User: The target is antibiotic biosynthesis monooxygenase from Thermaerobacter: MLVVINRIWPEPGSERRLEEAFARAPAMKDVPGCLGFEFWRRQPAAPAGHPRQADPTAAAPDVGPTGEPRRAEYLVVTRWASREAFEAWRRSPHFQHAHRDPSASAGARSELVMYEVLRQA

The starting binder is a nanobody: QGQLVESGGGLVQPGGSLRLSCADAGSLFSFSTMAWYRQAPGKERELVARITSDGITNYADFVKGRFTISRDNAKSTLYLQMNSLKPEDTAMYYCARFDYIGGVLLSYWGQGTRVTVSA

A model of the two together, with the target as the first chain:
């Protein structure tokens, strides 16, 4: 089983537009070899820098390594019976949507990582 | 930090040639549709050429026959060979990557490289 993870960092201010695009996206349940689809929004970590006496109503700032506000991060997680099934879907006619104006999805940074499942409990 | 870096722009005389390159630092190049767009001062950004992950190409009518889009998946690099350049080709040229993720089309853009065609 292959797990494909796309990590997406939208331009600041485009978060709602990205979430709405995935809410309207066609379901993947009928895609051959697709075993699952999830869209995740990163949640702030528990406030590790706060002492245990921290105000329980205060949210910790979600910041990057230099103290700047951390960019919003989303994962698209797909599960596939095989790599061949994933690659066949990527070559499908639905992938030819690049003919349309790309204005609906903001110029974001993205990364793709693939994982083989070695154990499933 | 940008994942797409264009290069190869410059000043050239009419009838001249340039080769634009776009390096993609990300891991998605071989799965993505890539394109060149251009924007002249005071004009809207327009498609120049597009190439799918498996090498199918499309060209805007105004550039067909003069420009050639190509890709090298091993180097994660997109190219535009521009021949017989005309002054009306003067523009900022942008590399674009289109990723189809979970039924959604996402786009990513470079900073652009300037092409100037003048006598």
């Amino acid at each position: 089983m292959l797990v494909v993870i796309n990590r997406i960092w939208p331009e600041p201010g485009s978060e709602r537009r990205l979430e709405e695009a995935f809410a309207r996206a066609p379901a993947m349940k009928d895609v051959p070899g697709c075993l699952g689809f999830e869209f995740w929004r990163r949640q702030p970590a528990a406030p590790a820098g706060h002492p245990r006496q921290a105000d329980p109503t205060a949210a910790a700032p979600d910041v990057g390594p230099t103290g700047e506000p951390r960019r919003a991060e989303y994962l698209v997680v797909t599960r596939w019976a095989s790599r061949e099934a994933f690659e066949a879907w990527r070559r499908s006619p639905h992938f030819q949507h690049a003919h349309r104006d790309p204005s609906a999805s903001a110029g974001a940074r993205s990364e793709l990582v693939m994982y083989e499942v070695l154990r499933q409990a | 930090q940008g994942q797409l870096v264009e290069s190869g722009g410059g000043l050239v005389q009419p009838g001249g040639s340039l080769r634009l390159s776009c390096a993609d630092a990300g891991s998605l190049f071989s799965f993505s549709t890539m394109a060149w767009y251009r924007q002249a001062p005071g004009k809207e950004r327009e498609l120049v050429a597009r190439i799918t992950s498996d090498g199918i190409t499309n060209y805007a009518d105004f550039v067909k026959g003069r420009f050639t889009i190509s890709r090298d998946n091993a180097k994660s690099t997109l190219y535009l060979q521009m021949n017989s350049l005309k002054p009306e080709d003067t523009a900022m040229y942008y590399c674009a990557r289109f990723d189809y993720i979970g039924g959604v089309l996402l786009s990513y853009w470079g900073q652009g490289t300037r092409v100037t065609v003048s006598a």

Where is the site?

Reply: It spans target helices around F22 and F86 to R100, strands carrying N6, I8, F37, V76 and A106 to M114, and loops around M28 and P102. All structures and changes in binding here come from computation, not measurement. Numbering runs sequentially along each chain, with no antibody scheme.

User: What does L105→N, in the binder's CDR3, do in trial 1?

Reply: It ranks far higher than the start and becomes the incumbent, the design that edits build on. The start has no reliable placement, whereas N105 rests against target R100. A polar side chain may suit that charged neighbour, but there are no earlier contacts to compare.

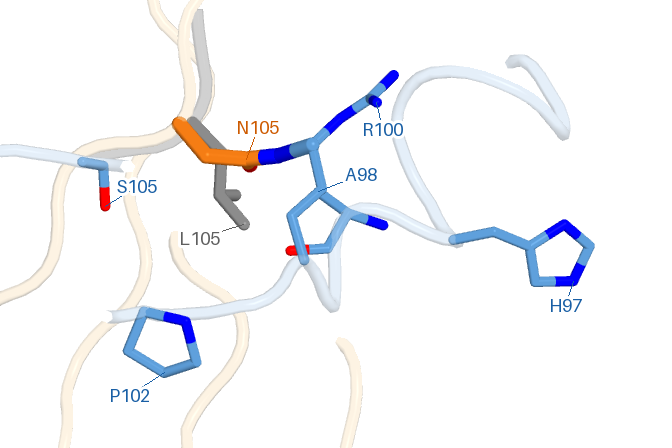
Binder L105→N, old side chain gray and new orange, with target R100, P102 and S105 in blue. Only one of the repeated predictions is pictured each time, with dashes for its possible hydrogen bonds; the discussion ignores those that don't recur across predictions.

User: Trial 2 pairs L28→I in CDR1 with Y100→P in CDR3.

Reply: The pair ranks far lower, with no dependable pose. Binder L28 lies against target S110, E111 and L112, while Y100 meets target W89, F95 and A98 and hydrogen-bonds to H94. Proline removes that aromatic ring and constrains the backbone, a plausible cause, though neither edit is isolated.

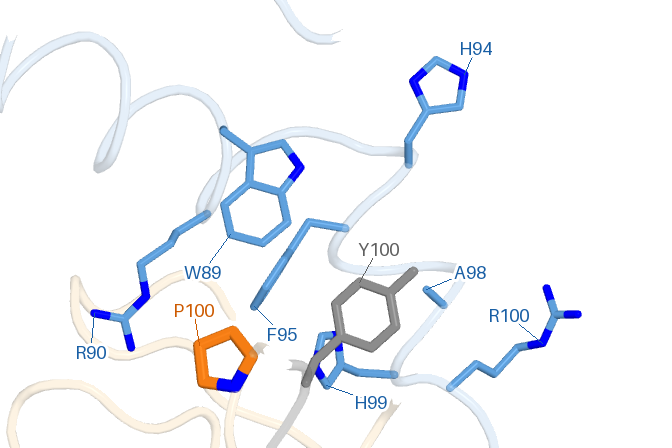
Binder Y100→P beside target W89, H94, F95 and A98.

User: How about R50→N and S53→Q, both in CDR2, for trial 3?

Reply: The rank is about level, so the incumbent stays. Binder position 50 goes from packing against target H99 to grazing it, and position 53 trades a hydrogen bond to target Q96 for one to R90's backbone. Some contacts with target S110 and E111 also go, without evident net cost.

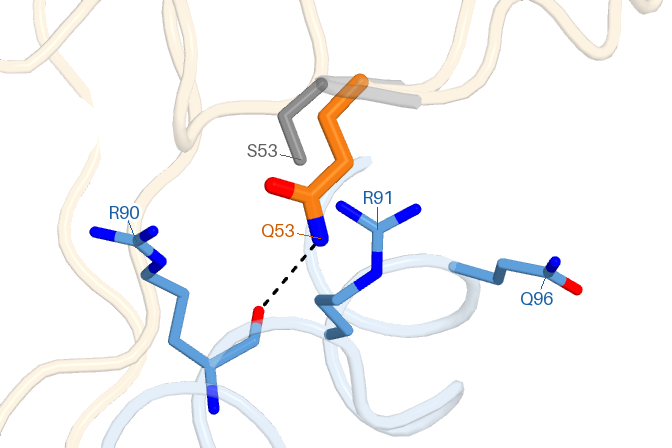
Binder S53→Q with target R90, R91 and Q96.

User: Trial 4 is N105→Q in CDR3.

Reply: It ranks lower. The longer amide sits against target H99 instead of R100, and binder S27 loses its hydrogen bond to target L112's backbone. The extra length may shift how the nanobody sits.

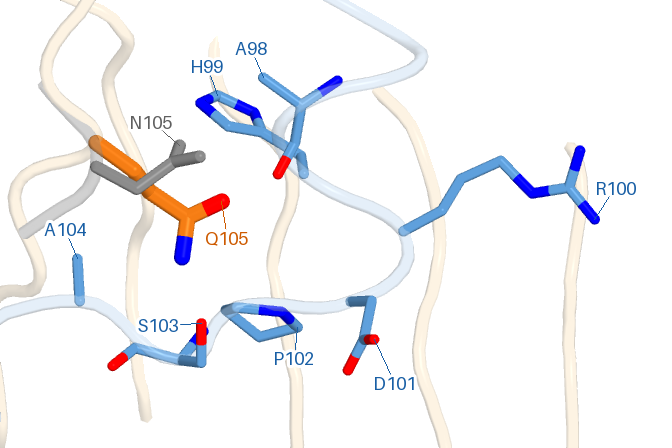
Binder N105→Q near target H99 and R100.

User: And N105→Y with S107→D, both in CDR3, in trial 5?

Reply: Together they rank far lower. In the incumbent, binder N105 touches target R100 and S107 pairs backbone to backbone with target A108. The variant cannot be placed reliably, and either edit could be responsible.

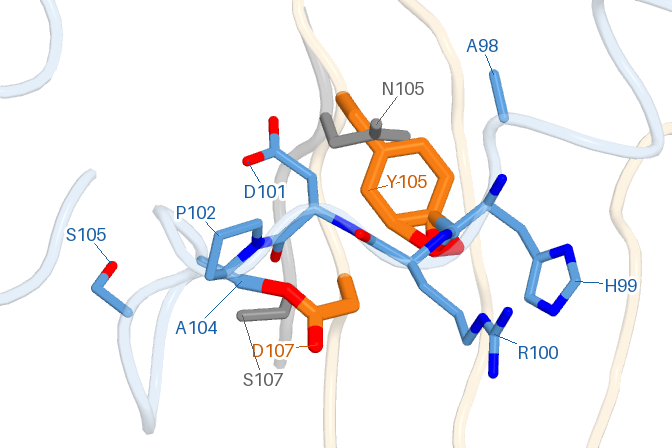
Binder N105→Y and S107→D with target R100, P102 and S105.

User: Trial 6 takes S107→D alone.

Reply: This too ranks far lower, so aspartate is enough to unsettle the pose. Its charge or added bulk probably fits poorly where the binder's backbone meets target A108.

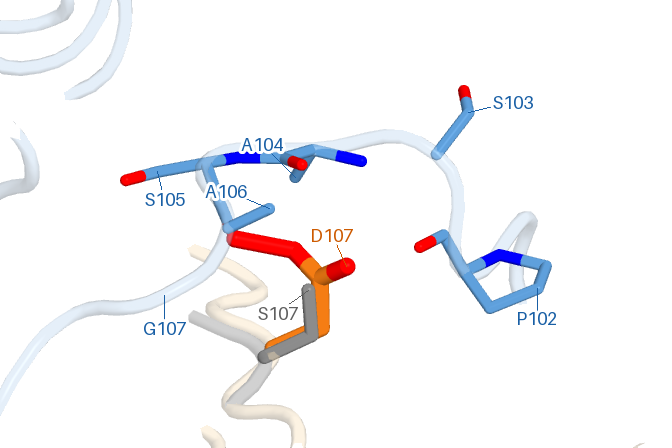
Binder S107→D near target S105, A106 and G107.

User: What comes of D99→N and G102→I, in CDR3, in trial 7?

Reply: The design ranks higher, and both edits join the incumbent. Binder G102 only skims a hydrophobic patch, whereas isoleucine packs against target M28, F37 and V76. Binder F98 gains contact with target S105, while binder positions 97 and 99 lose hydrogen bonds to target S110. Filling the patch likely helps, but the credit cannot be divided.

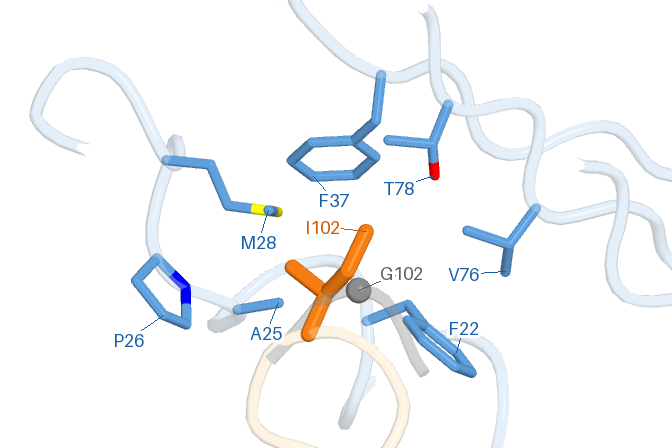
Binder G102→I among target F22, M28, F37 and V76.

User: Trial 8 tries N105→V.

Reply: Its rank is essentially unchanged, and asparagine stays. In this incumbent, binder N105 touches target S105 and pairs with the backbone of target A106. Valine does both too, suggesting the amide is dispensable here.

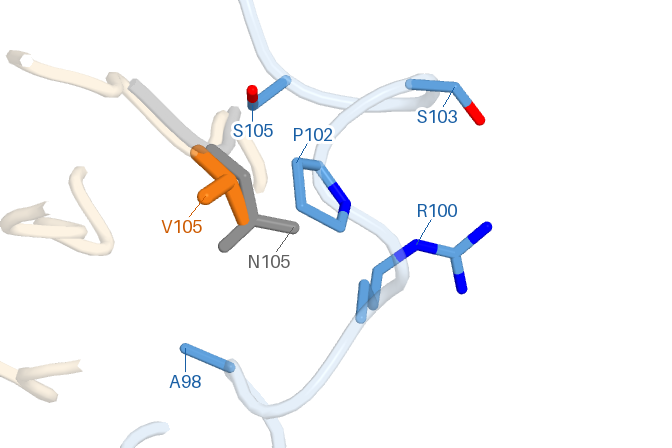
Binder N105→V beside target P102 and S105.

User: And N99→A in trial 9?

Reply: It ranks about the same and is not kept. Binder N99 only brushes target H99 and S110, so there seems little to lose when alanine makes no lasting contact. Binder Y37 picks up target P102 as binder F98 leaves target S105.

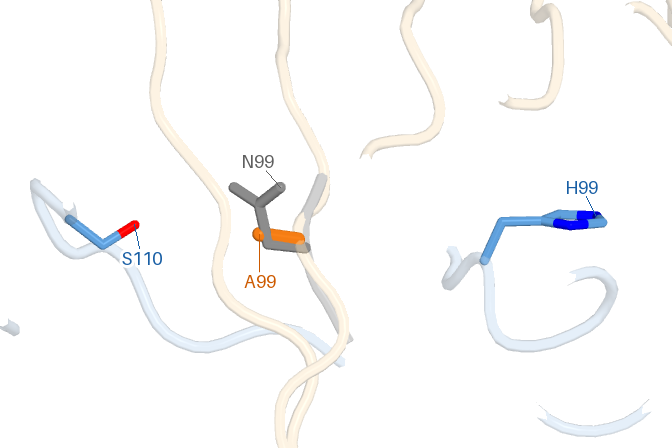
Binder N99→A with target H99 and S110.

User: Trial 10 combines R50→L in CDR2 and I101→L in CDR3.

Reply: That ranks far lower and has no trustworthy pose. The incumbent's R50 hydrogen-bonds to target R100's backbone, and its I101 nestles among target N6, I8, F22 and V76. Leucine's side chain cannot make that bond and branches differently from isoleucine; either could matter.

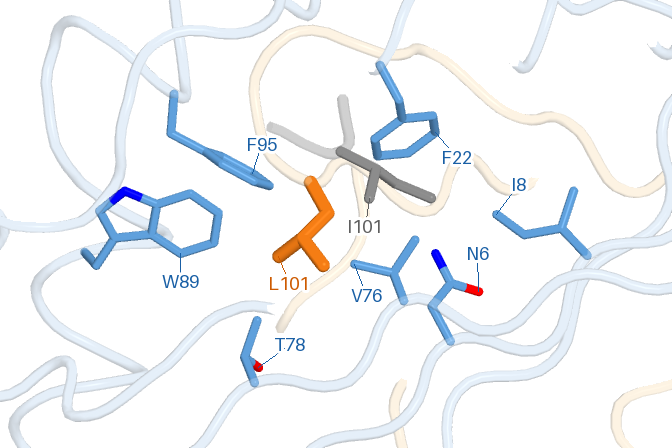
Binder I101→L among target N6, I8, F22 and V76.

User: What does S107→G do in trial 11?

Reply: Glycine ranks lower. Backbone pairing with target A106 and A108 survives, but serine's additional hydrogen bonds to target S105 and A106 vanish. The hydroxyl appears to be worth more than the contact binder N105 gains with target P102.

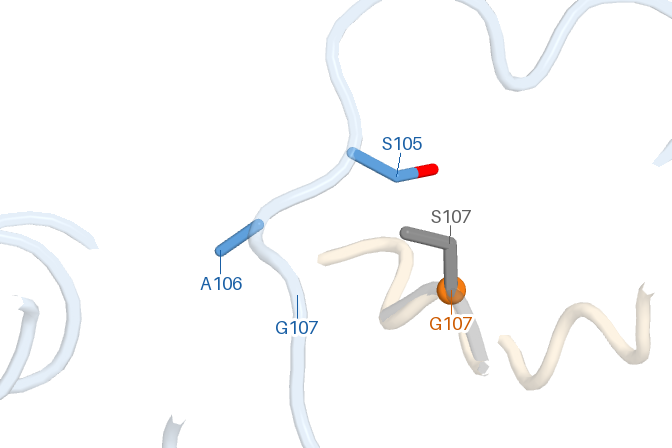
Binder S107→G alongside target S105, A106 and G107.

User: Trial 12 is L28→V in CDR1.

Reply: It ranks higher and becomes the incumbent. Valine keeps target E111 and L112 but releases S110. Binder Q3 and S27 gain hydrogen bonds to target E111, and binder N99 to target S110, though binder Y100's backbone loses one to target H99. The smaller side chain may let its neighbours settle against the strand.

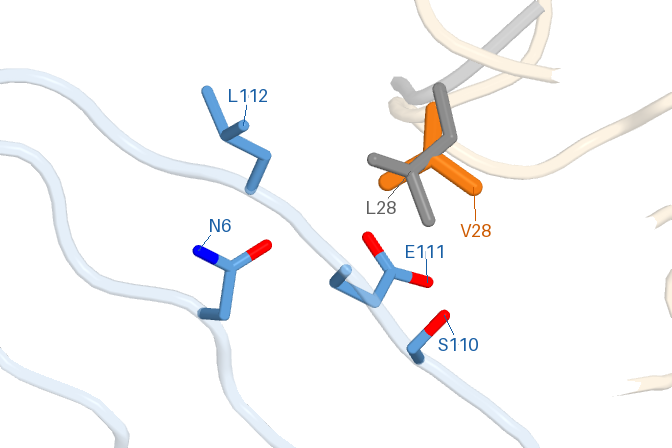
Binder L28→V with target S110, E111 and L112.

User: Next door, how does S27→T fare in trial 13?

Reply: It roughly ties, so serine remains. Threonine retains the hydrogen bond to target L112's backbone but not the one to E111, and binder R50 loses its bond to target R100. Neither lost bond looks decisive.

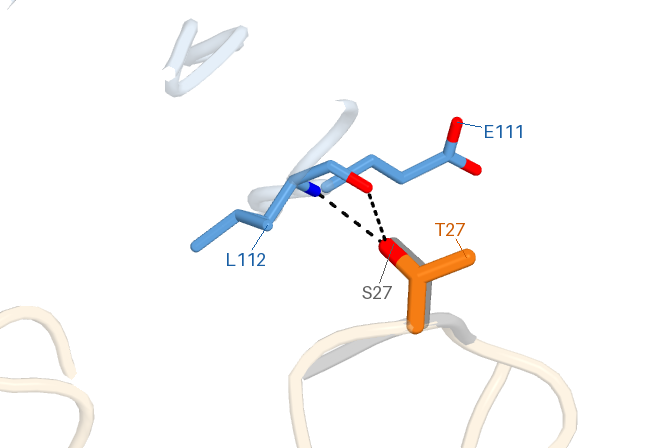
Binder S27→T beside target E111 and L112.

User: Trial 14 makes the CDR3 edit V104→I.

Reply: The rank hardly moves, and valine stays. Both residues touch target A21 and F22. Isoleucine adds target A106, and binder S53 gains hydrogen bonds to target R90 and H99. The contacts don't explain why this brings no benefit.

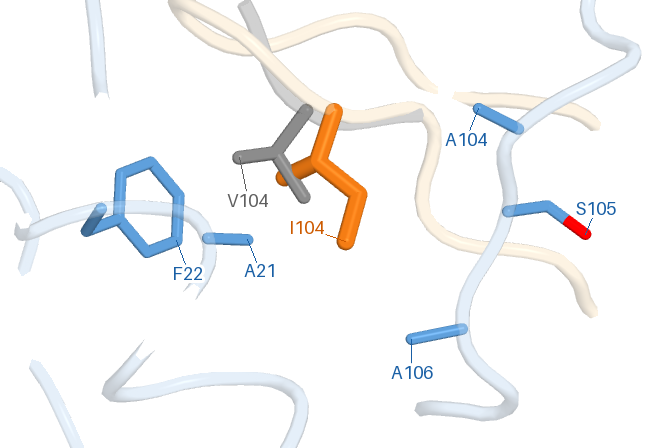
Binder V104→I near target A21, F22 and A106.

User: What about S30→T in CDR1 with L106→G in CDR3, trial 15?

Reply: They rank far lower, leaving the placement uncertain. Binder S30 bonds through its backbone to target R90, and L106 lies against target I8 and A108. Glycine removes that hydrophobic side chain and loosens the loop, making it the likelier cause, though unproven.

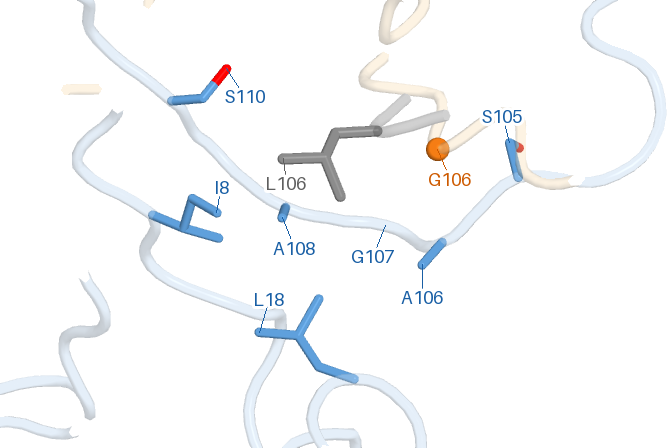
Binder L106→G, laid onto the earlier design's pose, with target I8, L18 and A108.

User: Trial 16 is F98→Q in CDR3.

Reply: This single edit ranks far lower, and no convincing pose emerges. Binder F98 rests on target P102 and S105. Aromatic rings pack well against proline, and flexible, polar glutamine is probably a poor substitute.

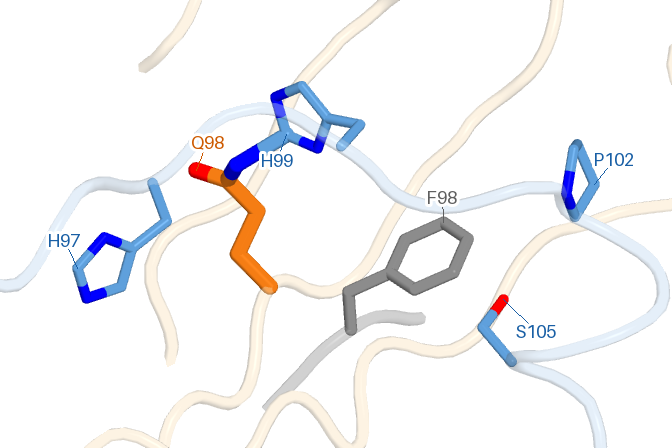
Binder F98→Q near target P102 and S105.

User: And L106→T by itself in trial 17?

Reply: Threonine ranks far lower. It keeps target A108 but loses I8, suggesting that leucine's hydrophobic reach matters. Binder Q3 and S27 also lose their bonds to target E111, and gains such as binder I102 meeting target W89 do not compensate.

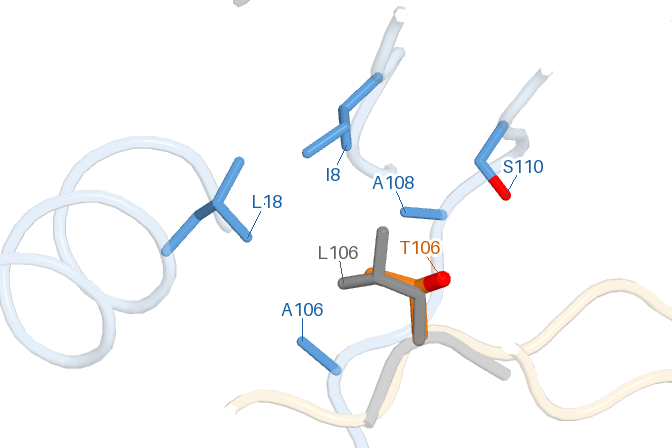
Binder L106→T with target I8, L18 and A108.

User: Trial 18 puts R97→F with I101→L, both in CDR3.

Reply: The result ranks far lower, without a settled pose. Binder R97 only grazes target R109 and S110, while I101 fits against target N6, I8, F22 and V76. Both pairs containing I101→L fall sharply, which casts suspicion on it without isolating it.

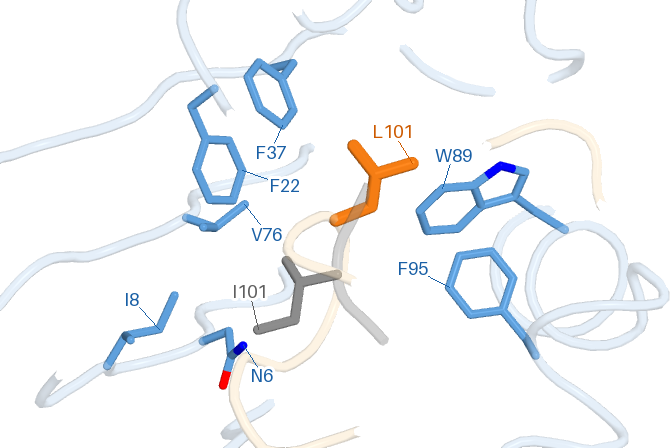
Binder I101→L amid target N6, I8, F22 and V76.

User: How do S27→R and F31→D, in CDR1, do in trial 19?

Reply: They rank far lower. Arginine gives up serine's hydrogen bonds to target E111 and L112 and merely brushes V113. Aspartate forms a salt bridge with target R90 but loses phenylalanine's packing against F86, L112 and M114. The charge pair apparently cannot offset the combined losses.

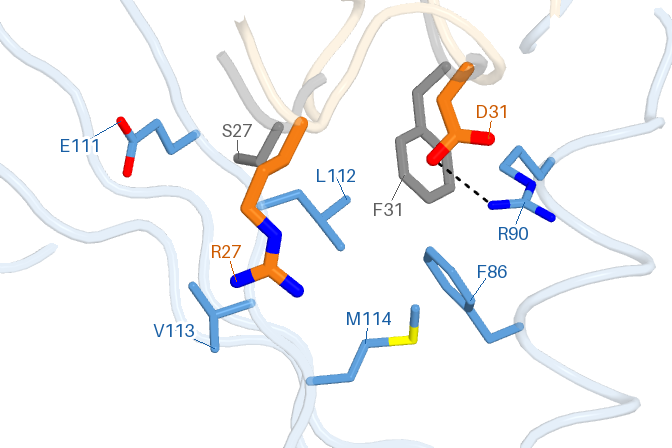
Binder F31→D and S27→R with target F86, R90, E111, L112 and M114.

User: Which design is best overall?

Reply: The trial 12 incumbent, carrying L28→V, D99→N, G102→I and L105→N. It ranks far higher than the start, with moderate confidence in its predicted interface.

Its sequence is: QGQLVESGGGLVQPGGSLRLSCADAGSVFSFSTMAWYRQAPGKERELVARITSDGITNYADFVKGRFTISRDNAKSTLYLQMNSLKPEDTAMYYCARFNYIIGVNLSYWGQGTRVTVSA

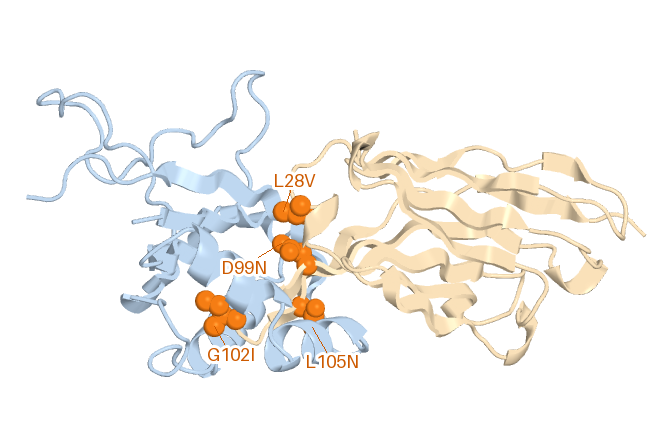
The final complex, target pale blue and binder pale orange, with side chains that differ from the start as orange spheres.

User: What does this target want from a binder?

Reply: The predictions favor a largely hydrophobic CDR3. Single edits support an aromatic F98 against target P102, leucine at 106 reaching target I8, and a small hydroxyl at 107, where the backbone pairs with target A106 and A108. Paired edits suggest, less firmly, isoleucines at 101 and 102 for the patch around target F22 and F37, and aromatic rings at binder 31 and 100 against the helices.

At binder 28, valine is favored over leucine. At binder 105, compact side chains do best: asparagine outranks leucine and glutamine, and valine matches it. Binder 99 tolerates alanine, and 104 isoleucine.

For predicted binding, avoid aspartate or glycine at binder 107, and avoid trading the hydrophobic anchors for small or polar residues, even when a salt bridge is on offer.